The target is a phosphoesterase from Phycisphaerae.

Target sequence: MALVGLLSDSHGEWLRTQKAISVLRNQGCDYILHMGDIETHEVLDALAGTNVSMVFGNCDFLSHLESYAISLGLDVQHPAGTIEIDGKRIAFLHGHDEKQYLRFLDDPSIDVIVHGHTHEKRDEMVNNTRCINPGALHHAPVYTVAVLDTSSDSLTFHELD

Starting minibinder: SKEEALELANEIKFAILEEVFKEGDEHAAKKGLEWYQDPEVRAVGSELRIIFRAIEDYIEENV

Co-folded model of the target and the binder:
């Protein structure tokens, strides 16, 4: 319950997305967040049957991908979402909408912002808000996912091949 | 610039997807299906992604 799996920027890499989900579940993640740039229905298939909450990114043809994601029972919180775990309020978005990012950053009720878009791992404090990017599953020097332990605040990155 | 080329490629991708899926949606609707229930429409989407990936990879490597 205290472990949150984070992945982003699949860009149609459905096999790598399957591996990412497997890693996160093997770590004991009961909650998983995907920050968008899905691009294909095959990536949605790789997410199906898991406890995934998700948004879409700037590369996603929304009308088709959103309807299928909903049909698969995925928790679509587009364009941006929040969850609360262990008293922490975690906002998540793709990150291409800078106005939405700044709104979360300025919201004192948000403890953590998780985003994608840049394809770069990130874990830093901006004022009183922790900003995390789990890395990407495409167009990155190393493909990564992350696990956030909400009870200890520990963040661990996991490399994929 | 590479960034401008990738943005243009994404705009072209969406323009193509809009036109192709308009026809795909009509095709599925004649059968009483949503697009994701129609294997012919799903297959078109899968093939287009291969094409778009090739364009994006070319830009990343050469622009």
């Amino acid at each position: 319950m205290a472990l949150v799996g984070l992945l982003s920027d699949s860009h149609g890499e459905w096999l790598r997305t399957q591996k990412a989900i497997s890693v996160l579940r093997n770590q004991g993640c009961d909650y998983i967040l995907h920050m968008g740039d899905i691009e294909t229905h095959e990536v949605l298939d790789a997410l199906a049957g898991t406890n995934v909450s998700m948004v879409f990114g700037n590369c996603d043809f929304l009308s088709h991908l959103e309807s299928y994601a909903i049909s698969l029972g995925l928790d679509v919180q587009h364009p941006a979402g929040t969850i609360e775990i262990d008293g922490k309020r975690i906002a998540f978005l793709h990150g291409h909408d800078e106005k939405q990012y700044l709104r979360f950053l300025d919201d004192p009720s948000i403890d953590v912002i998780v985003h994608g878009h840049t394809h770069e791992k990130r874990d830093e404090m901006v004022n009183n808000t922790r900003c995390i990017n789990p890395g990407a599953l495409h167009h990155a020097p190393v493909y990564t996912v992350a696990v956030l332990d909400t009870s200890s605040d520990s963040l661990t990155f996991h490399e994929l091949d | 610039s590479k960034e401008e080329a990738l943005e243009l490629a994404n705009e072209i991708k969406f323009a193509i997807l809009e036109e192709v899926f308009k026809e795909g949606d009509e095709h599925a609707a004649k059968k009483g299906l949503e697009w994701y229930q129609d294997p012919e429409v799903r297959a078109v989407g899968s093939e287009l992604r291969i094409i778009f990936r090739a364009i994006e990879d070319y830009i990343e490597e050469n622009v």

Every structure and binding outcome here is predicted from a modeled interface, not measured.

## Step 1: Lys13 and Arg42

On binder helix 1, Lys13 forms a salt bridge with target Glu39 and hydrogen-bonds to the Cys59 backbone. On helix 2, Arg42 engages target His41, Asp45 and Tyr68. How does K13R+R42Q fare?

It ranks far lower than the starting design. Arg13 keeps only the backbone bond, and Gln42 just grazes His41. Lost charge pairing at either site could be responsible.

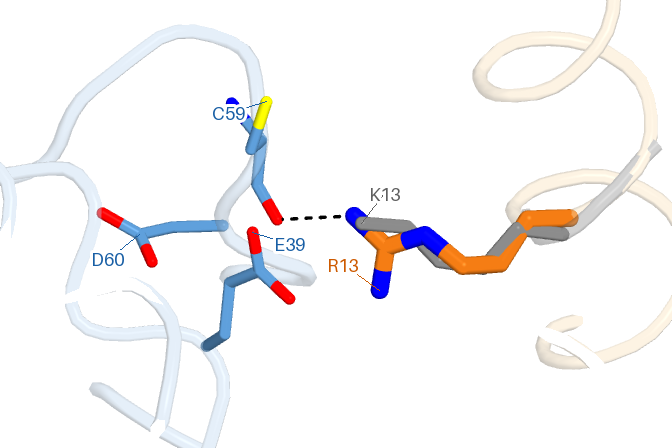
K13R near target Glu39, Cys59 and Asp60, with the old side chain gray, the new orange and the target blue. Dashes in these pictures mark polar contacts in a single prediction; some don't hold up in repeat predictions, and the text doesn't count them.

## Step 2: Along helix 2

Binder Arg42 pairs with target Asp45, Glu56 lies near the like-charged Glu39, and Glu60 rests against His139. What does R42Q+E56A+E60S do?

This is a much poorer predicted binder. Ala56 removes the repulsion, but Gln42 and Ser60 hardly reach the target. Both steps so far share R42Q, which casts suspicion on it without isolating it.

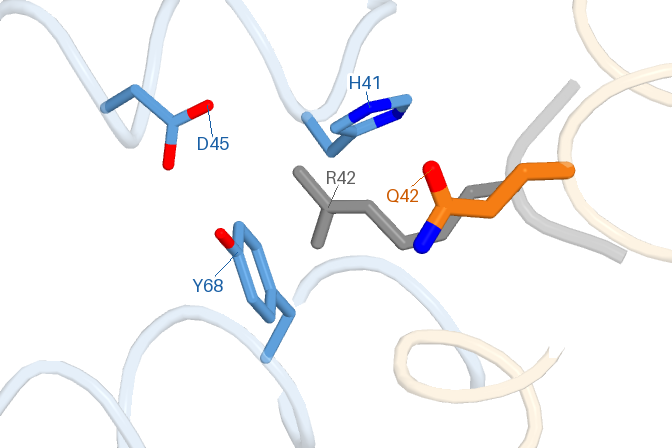
R42Q beside target His41, Asp45 and Tyr68.

## Step 3: Gly45

Gly45, in binder helix 2, makes no lasting target contact. Does G45L matter?

It ranks higher and becomes the parent, the design that later steps build on. Leu45 only brushes target His41, and binder Trp35 loses its hydrogen bonds, so contacts do not explain the gain. Leucine may stabilize the helix better than flexible glycine.

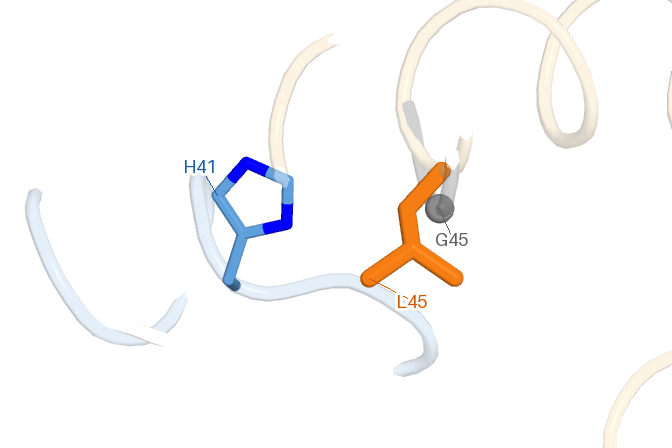
G45L next to target His41.

## Step 4: The middle of helix 2

Binder Leu45 brushes target His41. Arg49 and Arg53 both bond to the His11 backbone and pair with Glu39 and Glu13, respectively. What follows from L45K+R49K+R53N?

Predicted affinity drops sharply. Lys45 gains a bond to the Glu39 backbone and Lys49 keeps the salt bridge, but Asn53 disengages. Losing the hold on His11 and Glu13 plausibly outweighs the gains.

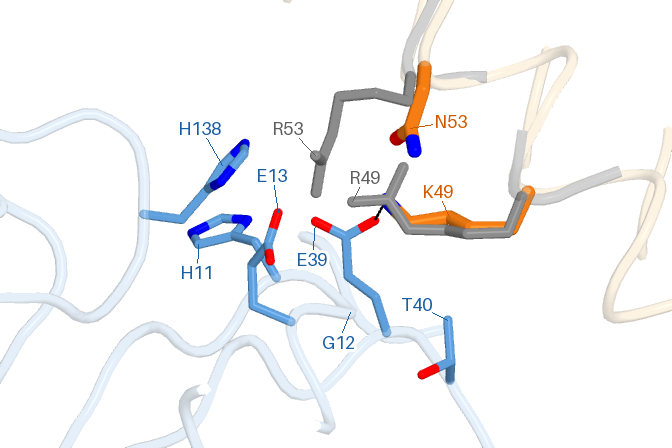
R49K and R53N among target His11, Glu13, Glu39, Thr40 and His138.

## Step 5: Glu56 and Glu60

Both binder glutamates now lie against target His139, with Glu56 still near Glu39. How does E56S+E60W compare?

The pair is expected to enhance affinity and is carried forward. Ser56 removes the like-charge encounter, Trp60 sits against His139, and binder Arg49 gains a salt bridge to target Glu42. Less repulsion and a broad aromatic face may both help.

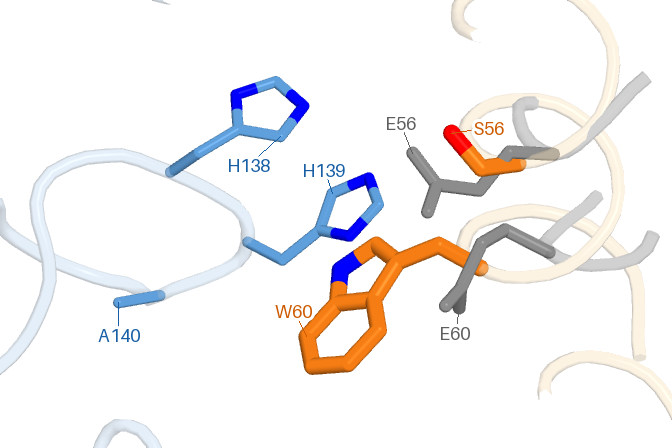
E56S and E60W by target His138, His139 and Ala140.

## Step 6: Arg53 and Glu61

Binder Arg53 pairs with target Glu13, bonds to the His11 backbone and touches His138, while Glu61 is off the interface. What happens with R53Q+E61D?

The ranking holds about level, and the parent stays. Gln53 hydrogen-bonds to those same target residues, apparently making up for the salt bridge. Asp61 remains out of contact.

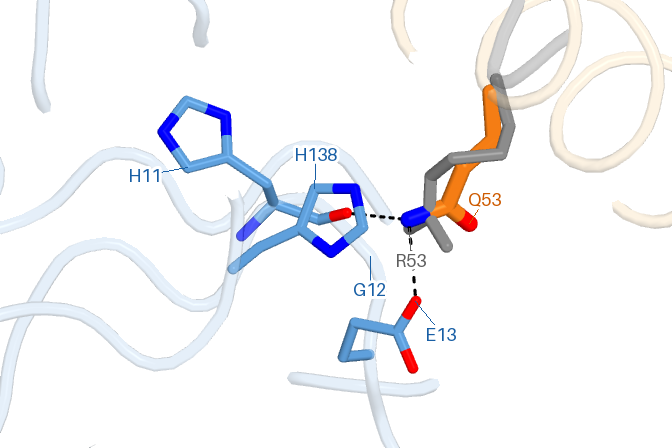
R53Q with target His11, Gly12, Glu13 and His138.

## Step 7: Tyr36

In the binder's loop, Tyr36 leans on target Tyr68 and Ser71. How is Y36E received?

It ranks far below the parent. Glu36 still meets Tyr68 but loses Ser71. A charged carboxylate probably covers this helical surface less well than an aromatic ring.

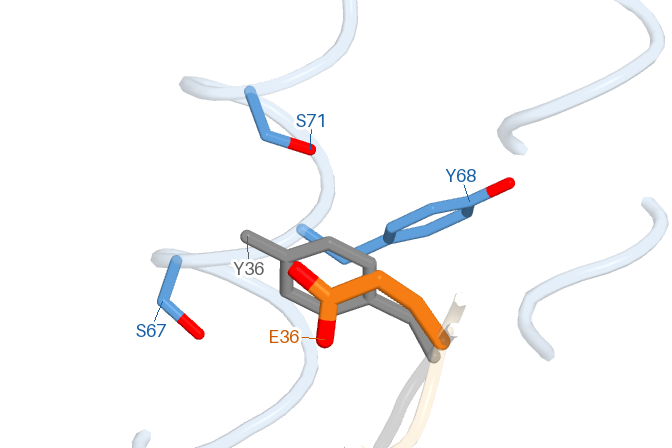
Y36E facing target Ser67, Tyr68 and Ser71.

## Step 8: Phe21

Phe21, on binder helix 1, nestles against target Phe61 and His64. What does the added hydroxyl of F21Y do?

Predicted binding is essentially unchanged, so the parent stands. Tyr21 keeps the same partners, and its hydroxyl finds no target hydrogen bond.

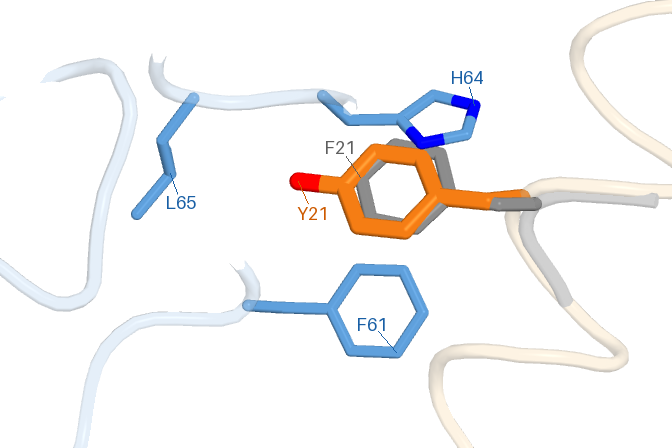
F21Y against target Phe61, His64 and Leu65.

## Step 9: Both helices

Binder Phe21 touches target Phe61 and His64, Glu47 has no target partner, and Arg53 engages His11, Glu13 and His138. Where does F21Y+E47I+R53Q land?

This better predicted binder becomes the parent. Tyr21 keeps its contacts, Gln53 bonds to His11 and Glu13, and binder Arg49 settles against target Gly12 and Glu42. F21Y and R53Q looked neutral earlier, which hints at E47I, but Ile47 makes no steady contact and is never tested alone.

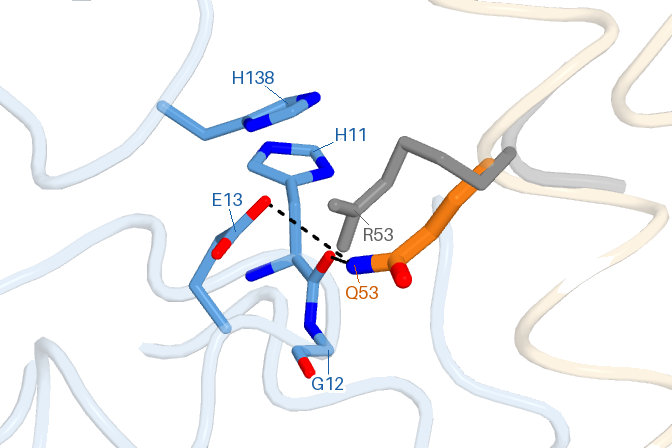
R53Q amid target His11, Gly12, Glu13 and His138.

## Step 10: Gln53 and Asp57

On binder helix 2, Gln53 bonds to target His11 and Glu13, and Asp57 to His138 and His139. What comes of Q53D+D57S?

It roughly ties with the parent, which is retained. Asp53 sits near the like-charged Glu13 but bonds to His138, while Ser57 holds His139. Binder Arg49 switches to His11 and Glu13, perhaps compensating.

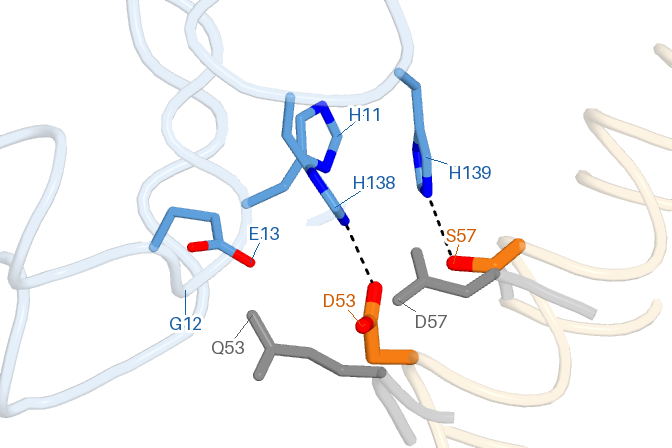
Q53D and D57S near target His11, Glu13, His138 and His139.

## Step 11: Tyr21 and Arg49

Binder Tyr21 covers target Phe61 and His64, while Arg49 touches Gly12 and Thr40 and pairs with Glu42. How does Y21G+R49E perform?

The combination is expected to reduce affinity. Gly21 gives up Phe61, and Glu49, despite bonding to His41, places negative charge beside Glu42. Lost packing and repulsion could each contribute.

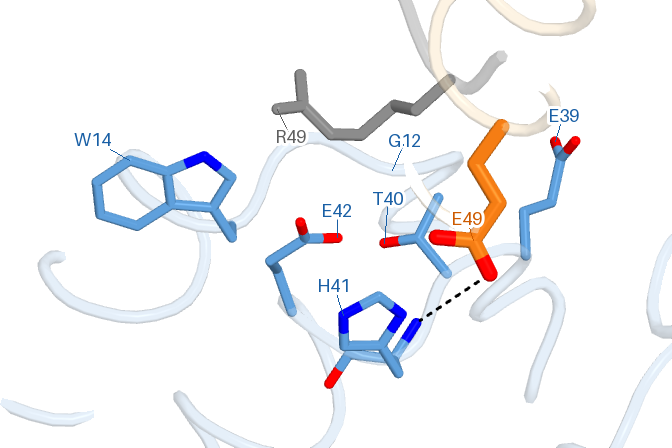
R49E near target Gly12, Glu39, Thr40, His41 and Glu42.

## Step 12: Phe14 and Tyr21

On binder helix 1, Phe14 spans target Cys59, Asp60 and Phe61, and Tyr21 meets Phe61 and His64. What is the effect of F14E+Y21I?

The design ranks much lower. Ile21 keeps its partners, but Glu14 retains only Phe61, and binder Asn10 and Lys13 lose their backbone bonds to the target. An acid likely suits this partly nonpolar patch poorly, though Ile21 may share the cost.

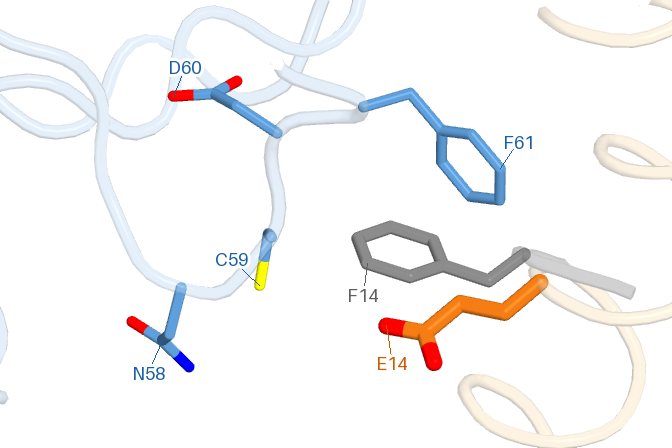
F14E over target Asn58, Cys59, Asp60 and Phe61.

## Step 13: Glu18, Trp35 and Arg49

Binder Glu18 touches target Phe61, the loop's Trp35 lies against His41, His64 and Tyr68, and Arg49 pairs with Glu42. What about E18I+W35Y+R49M?

A far poorer predicted binder results. Its placement on the target is too uncertain to read contacts from. The smaller ring at 35 and the missing charge at 49 are only possible causes.

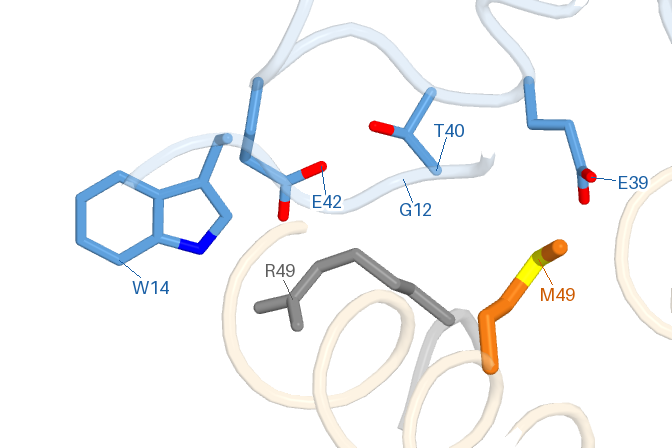
R49M laid onto the parent's pose, near target Gly12, Glu39, Thr40 and Glu42.

## Step 14: Phe14 and Trp60

Binder Phe14 lies across target Cys59, Asp60 and Phe61, and Trp60 rests on His139. How does F14M+W60Y rank?

It comes out about even, leaving the parent in place. Met14 keeps Asp60 and Phe61, and Tyr60 stays on His139. A sizable nonpolar side chain at 14 and an aromatic at 60 seem sufficient.

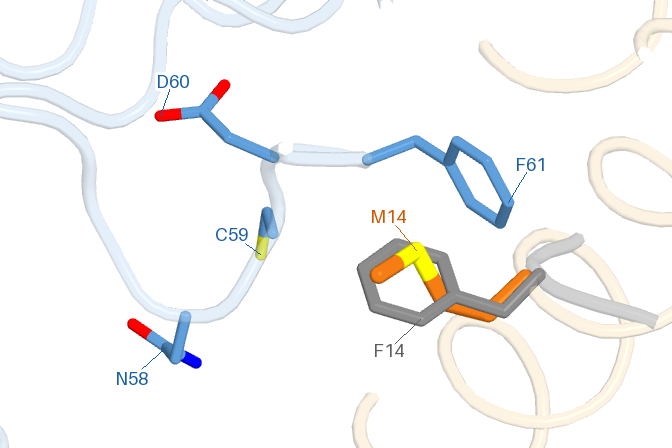
F14M beside target Asn58, Cys59, Asp60 and Phe61.

## Step 15: Asp57

Binder Asp57 hydrogen-bonds to target His138 and His139. Does the longer acid of D57E make a difference?

Little changes in predicted affinity, and Asp57 stays. Glu57 bonds only to His139, and binder Gln53 lets go of target Glu13, suggesting that these bonds are not critical.

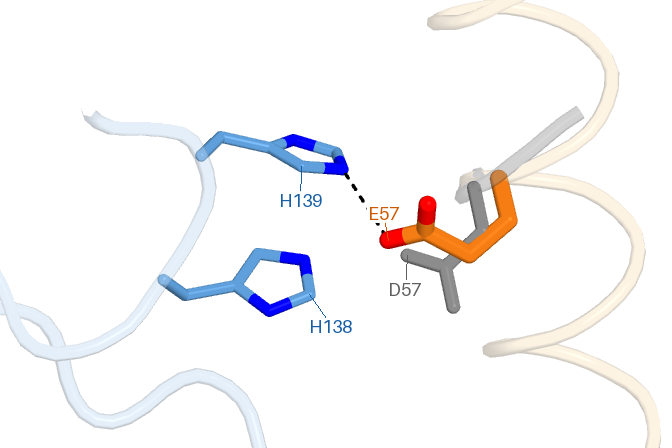
D57E by target His138 and His139.

## Step 16: Leu45

Binder Leu45 makes only glancing contact with target His41. What does L45M bring?

The rank is much the same, so leucine remains. Met45 also just skims His41. Both residues favor helices, consistent with a structural role here.

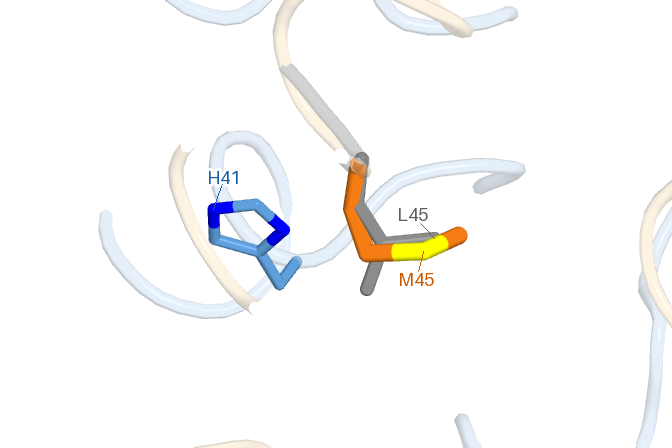
L45M alongside target His41.

## Step 17: Lys13 and Trp60

Binder Lys13 holds target Glu39 and the Cys59 backbone, while Trp60 covers His139. How does K13Q+W60N turn out?

It is expected to reduce affinity greatly. Gln13 loses its hold on the target, whereas Asn60 still touches His139 and adds a hydrogen bond. The lost lysine is the likelier cause, although losing the ring may also count.

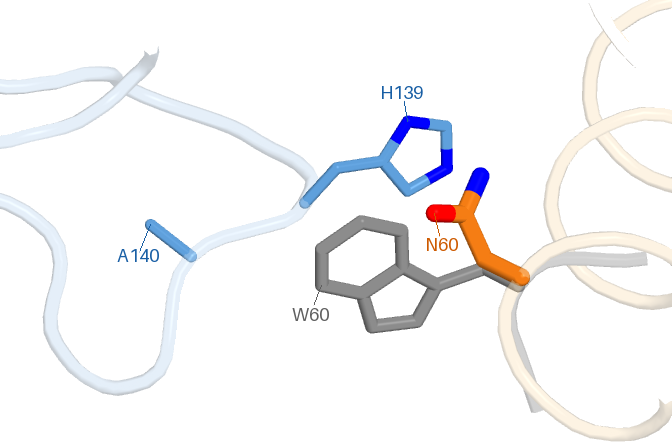
W60N near target His139 and Ala140.

## What this target wants

The best design, from step 9, carries F21Y+G45L+E47I+R53Q+E56S+E60W and ranks far above the start, with a confidently predicted interface.

Final sequence: SKEEALELANEIKFAILEEVYKEGDEHAAKKGLEWYQDPEVRAVLSILRIIFQAISDYIWENV

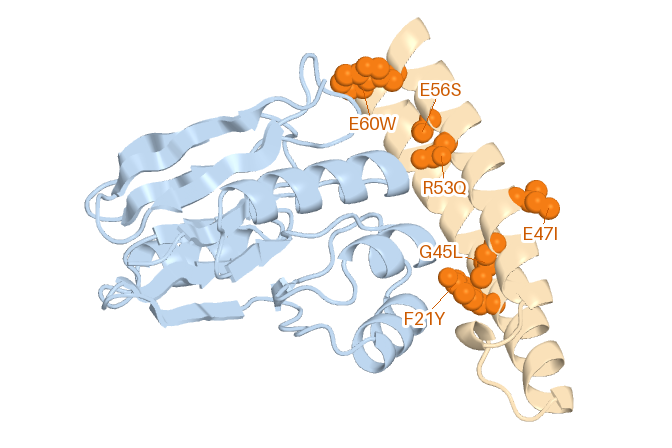
The final complex, with the target pale blue, the binder pale orange and the changed side chains as orange spheres.

The predictions favor positive binder side chains facing the target's acids: Lys13 at Glu39, Arg42 at Asp45 and Arg49 at Glu42. Every step replacing one ranks lower, though always alongside other substitutions.

They also favor broad packing surfaces: phenylalanine or methionine at binder position 14 and phenylalanine or tyrosine at 21 around target Phe61, Trp35 and Tyr36 against Tyr68, and tryptophan or tyrosine at 60 on His139. Position 45 suits leucine or methionine, 53 and 57 accept several hydrogen-bonding residues, and the best design keeps Ile47 and an uncharged residue at 56.

The clearest thing to avoid is glutamate at binder position 36. Combined substitutions also argue against acids at 14 or 49, glycine at 21, and a residue at 53 that loses touch with the target.